Designing an antibody Fv against Sphingomonas peptidase inhibitor I78

The target was peptidase inhibitor I78 from Sphingomonas: MMKLMAMGIGAALLGACATVGPAAPAGGTCSNDNLQQFVGQAATAEVGAQILSTSGAKTLQWVAAGMMVTMEFRADRVRVQLDEQNRIQRVTCG

The starting heavy and light chains, each numbered sequentially, were: VH: EVQLVESGGGLVKPGGSLRLSCAASGFTFSDYYMHWVRQTPEKRLEWVATISDDGSDTYFPDSVKGRFTISRDNAKNSLYLQMNSLRAEDTAVYYCARDLDKTIEAGIHAMDVWGQGTTVTVSS VL: DIVMTQTPLSLSVTPGQPASISCKSSQRLYKLDEGIQLNWYLQKPGQSPQLLIYYAPILASGVPDRFSGSGSGTDFTLKISRVEAEDVGVYYCMQALEYPYTFGGGTKVEIK

All structures and effects here came from computational prediction and may not reflect real binding.

The first mutant was heavy A106L + light L32Y + light Y54F. Heavy Ala106 had no stable contact, light Leu32 lay against target Met68, Val69 and Thr70, and light Tyr54 against target Ala45. Against the starting design, it likely won on binding and became the reference, the design to build on. Both light positions kept their partners, while heavy Leu106 reached target Gln61. That added packing perhaps outweighed a few contacts lost elsewhere.

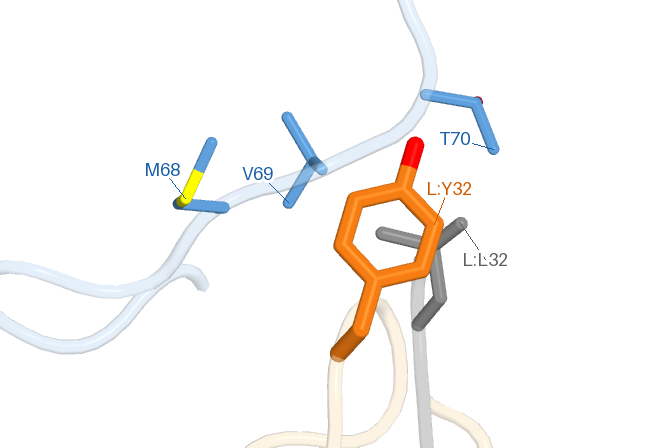
Light L32Y, old side chain gray and new orange, with target Met68, Val69 and Thr70 in blue. In every panel, a dashed line is a polar contact in that particular model; the text goes by what most predictions agree on, which may be fewer bonds.

In heavy G26A + light I58R + light S61T, the main contact at stake was light Ile58, nestled against target Ala43, Thr44 and Trp62. With these swaps, binding was presumably much reduced. No reliable pose emerged, possibly because charged arginine suited that largely nonpolar contact poorly.

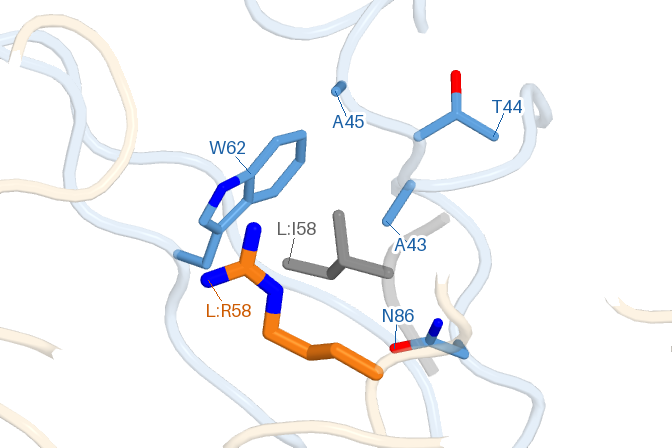
Light I58R with target Ala43, Thr44 and Trp62.

Light Y30L + Y32P + E34S replaced two tyrosines lining the target's Met67 to Thr70 loop and a glutamate that grazed it. In this mutant, the predicted interaction was weakened. Light Leu30 lost contact, Pro32 and Ser34 only brushed the target, and neighboring light Asp33 lost hydrogen bonds. The rings may have helped hold that aspartate in place.

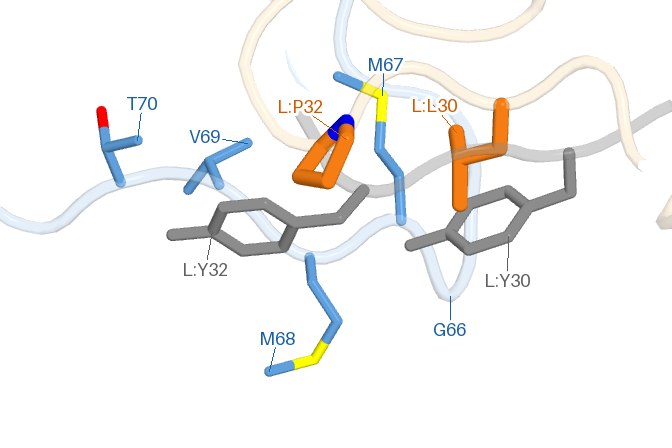
Light Y30L and Y32P with target Gly66 through Thr70.

Next came light D33W + Y55D + A60I. Light Asp33 had hydrogen-bonded to target Gln61, Met68 and Thr70, light Tyr55 had engaged target Trp62, and light Ala60 was peripheral. Against the reference, the mutant likely lost heavily on binding. It could not be placed with confidence, perhaps because a polar anchor and a packing ring went together.

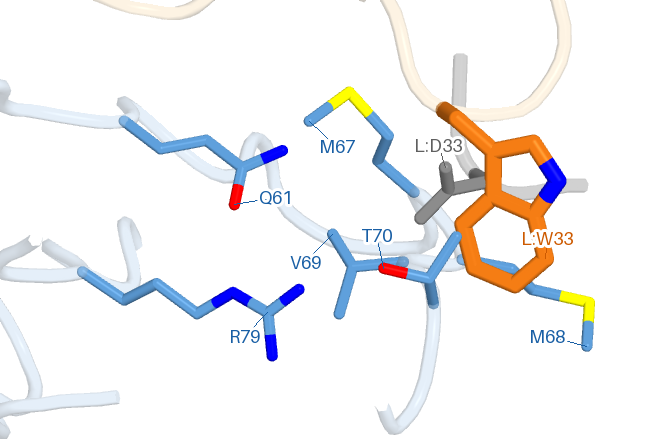
Light D33W with target Gln61, Met68 and Thr70.

Heavy D31L + light G35Y + light I58D altered two marginal contacts and the isoleucine beside target Trp62. With these applied, binding presumably fell sharply. The model found no convincing complex. Stripping water from a carboxylate at light position 58 would plausibly have been costly.

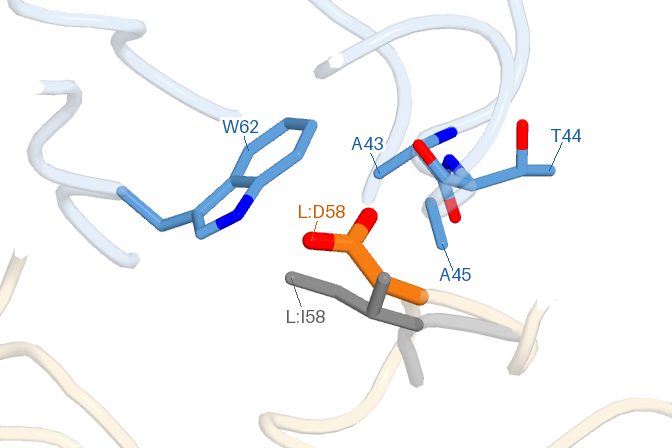
Light I58D, overlaid on the reference pose, with target Ala43, Thr44 and Trp62.

Heavy Y32M + heavy I104F + light I58S changed a noncontacting tyrosine, heavy Ile104 against target Leu52, and again light Ile58. The predicted interaction was greatly weakened, with no dependable pose. Serine may have offered too little packing, or phenylalanine too much bulk.

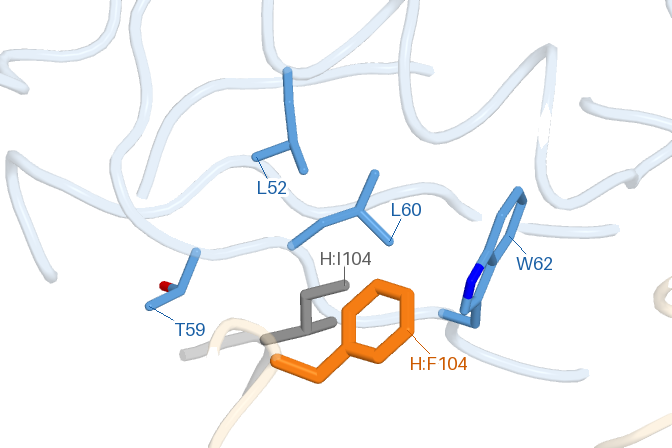
Heavy I104F, overlaid on the reference pose, with target Leu52, Leu60 and Trp62.

Heavy L100P + heavy I108V + light F54Y restored the original framework tyrosine. Heavy Leu100 had no stable contact, heavy Ile108 grazed target Trp62, and light Phe54 rested on target Ala45. The mutant likely beat the reference on binding and replaced it. The new residues made little contact, but the pose shifted, adding hydrogen bonds from heavy Thr103, heavy Glu105 and light Leu59 to target Thr59, Trp62 and Ala43, respectively. The benefit seemed indirect, perhaps through a reshaped third heavy-chain loop.

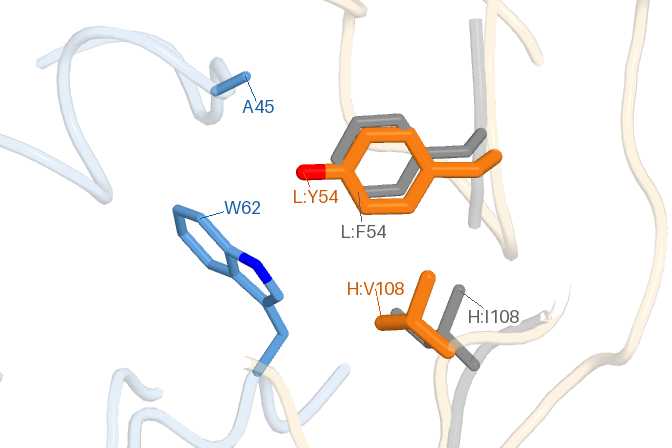
Light F54Y and heavy I108V with target Ala45 and Trp62.

Heavy Y33D + heavy S52K + light Y55L changed two noncontacting residues and light Tyr55, which by then only skimmed target Trp62. With these swaps, binding was presumably much enhanced, and this became the reference. In a shifted pose, light Leu55 packed against target Trp62 and light Tyr54 against target Ala45. Leucine may have fitted the indole ring better, although the heavy swaps, still without stable contacts, could have contributed.

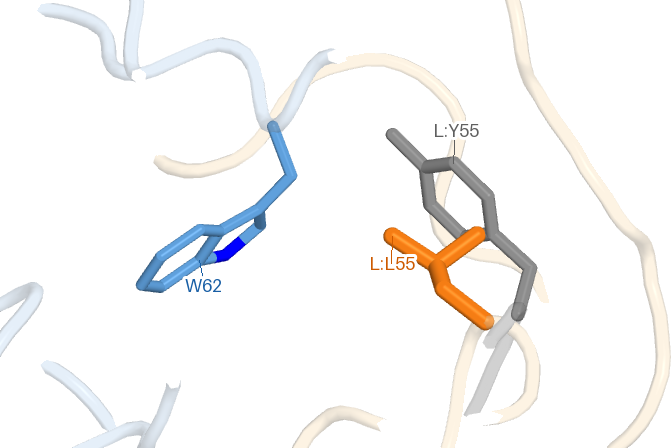
Light Y55L with target Trp62.

Light Y32V + P57Q + I58F replaced residues resting on the target's Met68 loop, Asn86 and Trp62 patch, respectively. In this mutant, the modelled interaction was severely weakened. No trustworthy pose remained to explain why, but a nonpolar ring at light position 58 may have had the wrong shape.

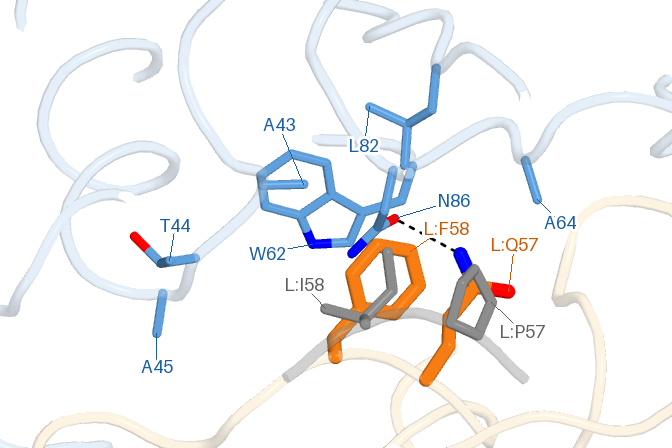
Light I58F and P57Q with target Ala43, Trp62 and Asn86.

In heavy T28V + heavy T103S + light Y32F, heavy Thr28 had no stable partner, the heavy Thr103 backbone bonded to target Thr59, and light Tyr32 covered target Met68 to Thr70. The mutant likely tied with the reference on binding and was not kept. Both contacts survived a pose shift, suggesting that the threonine methyl and tyrosine hydroxyl were dispensable.

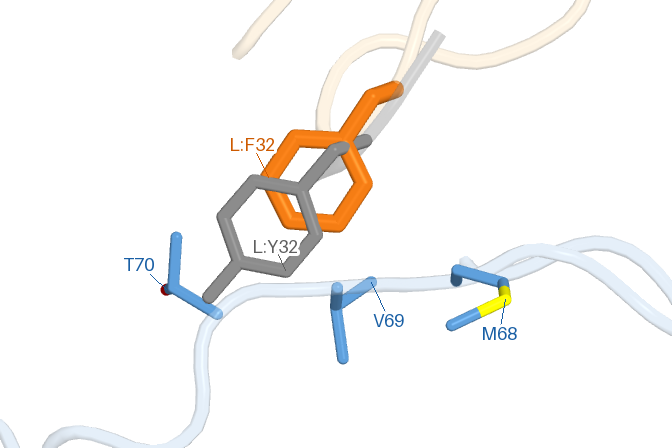
Light Y32F with target Met68, Val69 and Thr70.

Heavy T103R + heavy I104L + light D33F changed two residues whose backbones bonded to target Thr59 and Leu60, plus the aspartate bridging target Gln61 and Thr70. With these applied, binding was presumably reduced. The backbone bonds persisted and light Phe33 packed along the target loop, but the aspartate's side-chain bonds vanished and light Tyr32 lost target Val69 and Thr70. Packing apparently could not replace those polar links.

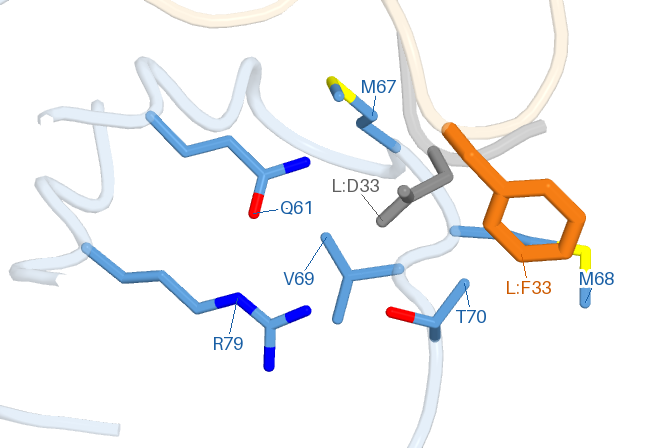
Light D33F with target Gln61, Val69 and Thr70.

Heavy I104Y + light L55W + light L59F enlarged residues contacting target Leu60, Trp62 and Ala43 to Ala45, respectively. Here the computed interaction was greatly weakened. The light positions kept their contacts, but the pose moved, and heavy residues 103 to 105 lost hydrogen bonds to target Thr59, Leu60 and Trp62. The extra bulk probably displaced the heavy loop.

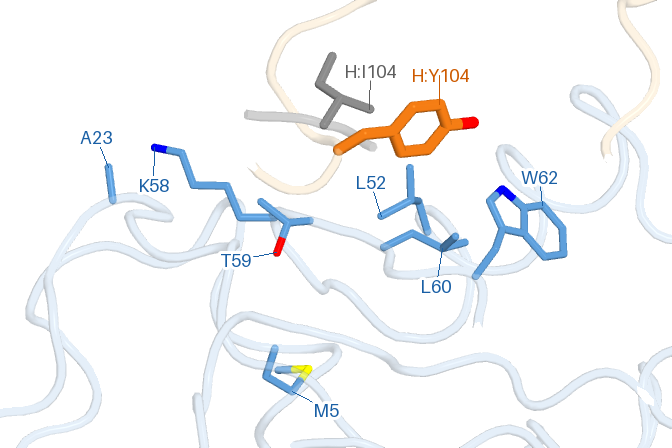
Heavy I104Y with target Thr59, Leu60 and Trp62.

Heavy E105V + light I58M + light L59A replaced the glutamate bonded to target Trp62 and two residues along target Ala43 to Ala45. Against the reference, it likely lost badly on binding. Light Met58 missed target Thr44, light Ala59 lost the backbone bond to target Ala43, and the shifted antibody met target Val20. That new packing was apparently a poor substitute.

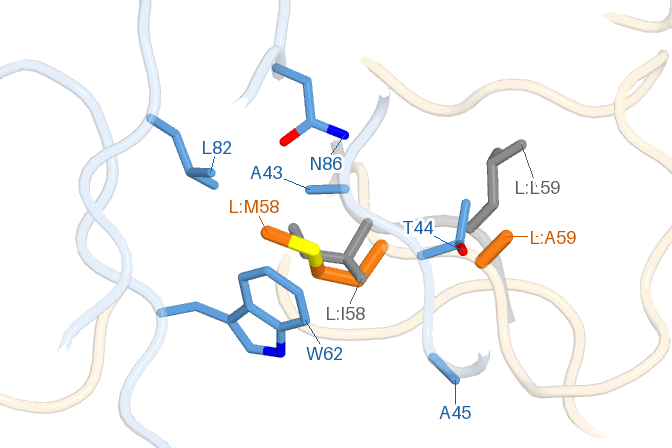
Light I58M and L59A with target Ala43, Thr44 and Trp62.

Heavy T103W + light D33T + light E34M altered the backbone partner of target Thr59, the bridging aspartate, and a glutamate grazing target Met67. With these swaps, binding presumably dropped steeply. Light Thr33 made only glancing contact and light Met34 no stable one. Target Leu60 paired with heavy residues 103 and 105 instead of 104, a slip that a new salt bridge from heavy Glu105 to target Arg74 seemingly could not offset.

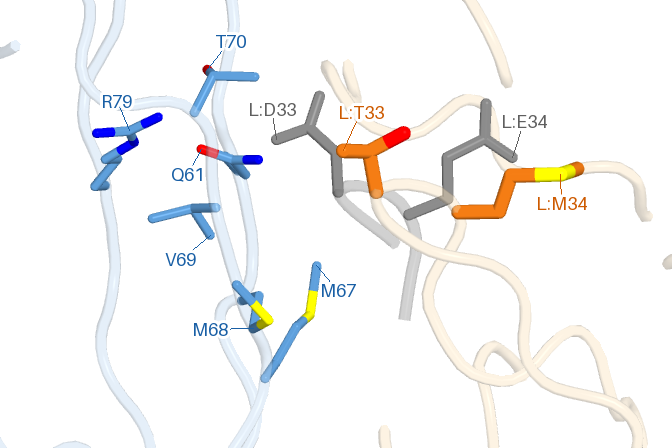
Light D33T and E34M with target Gln61, Met67 and Thr70.

In light Y30L + G35L + L55F, the old tyrosine had engaged target Met67 and Met68, the glycine brushed target Met67, and the leucine lay on target Trp62. The predicted interaction was much weakened, leaving the pose uncertain. Lost tyrosine contacts, a stiffer loop or crowding could each have been responsible.

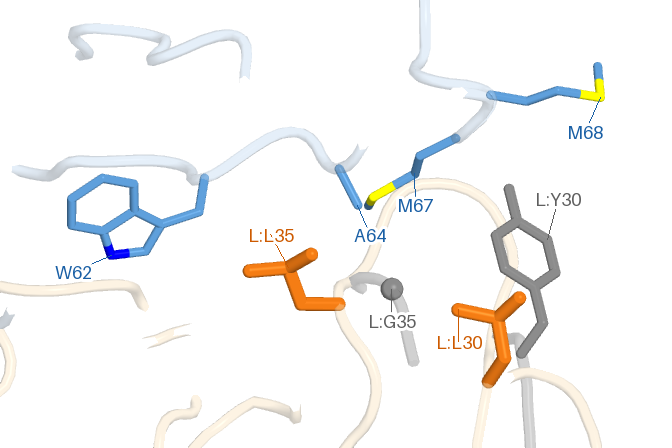
Light Y30L and G35L with target Trp62, Met67 and Met68.

Heavy R98W + heavy T103R + light Y30R changed a noncontacting arginine and the partners of target Thr59 and Met67. Against the reference, it likely lost by a wide margin on binding. Light Arg30 still lay on target Met67 but lacked the bond to Met68, heavy Trp98 met target Met1, and the heavy loop slipped again. Heavy Arg103 had earlier kept the usual pairing, so it probably did not cause the slip alone.

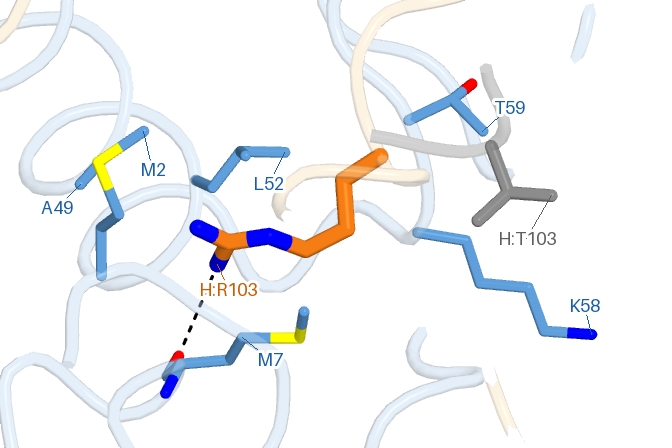
Heavy T103R with target Leu52, Lys58 and Thr59.

The best design was the eighth mutant, predicted to bind far better than the start. It carried heavy Y33D + S52K + L100P + A106L + I108V and light L32Y + Y55L: VH: EVQLVESGGGLVKPGGSLRLSCAASGFTFSDYDMHWVRQTPEKRLEWVATIKDDGSDTYFPDSVKGRFTISRDNAKNSLYLQMNSLRAEDTAVYYCARDPDKTIELGVHAMDVWGQGTTVTVSS VL: DIVMTQTPLSLSVTPGQPASISCKSSQRLYKYDEGIQLNWYLQKPGQSPQLLIYLAPILASGVPDRFSGSGSGTDFTLKISRVEAEDVGVYYCMQALEYPYTFGGGTKVEIK

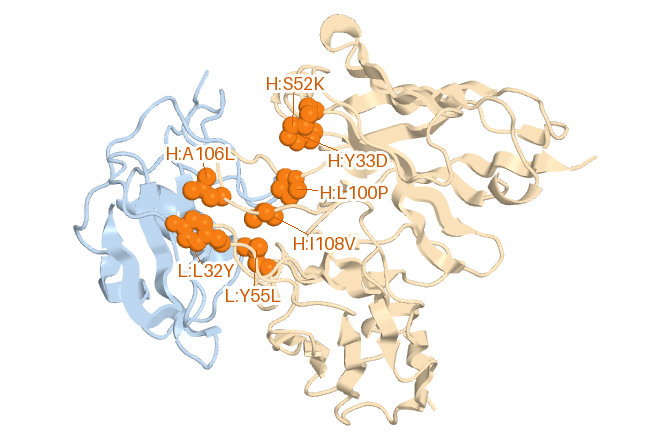
The final complex, with the target pale blue, the antibody pale orange and changed side chains as orange spheres.

Because swaps always came in groups, the preferences at single positions remained inferences. The predictions favored aliphatic side chains around target Trp62, namely light Leu55 and Ile58. Along the target's Met67 to Thr70 loop, they favored light Tyr30, an aromatic ring at light position 32, and the short, hydrogen-bonding light Asp33. They also favored backbone bonds from light Leu59 to target Ala43 and Ala45, and from the heavy 103 to 106 segment to target Thr59 and Leu60, supported by polar heavy Glu105 and nonpolar heavy Leu106. They argued against replacing light Tyr30, Asp33 or Ile58, and against large rings at heavy positions 103 and 104 or light position 55.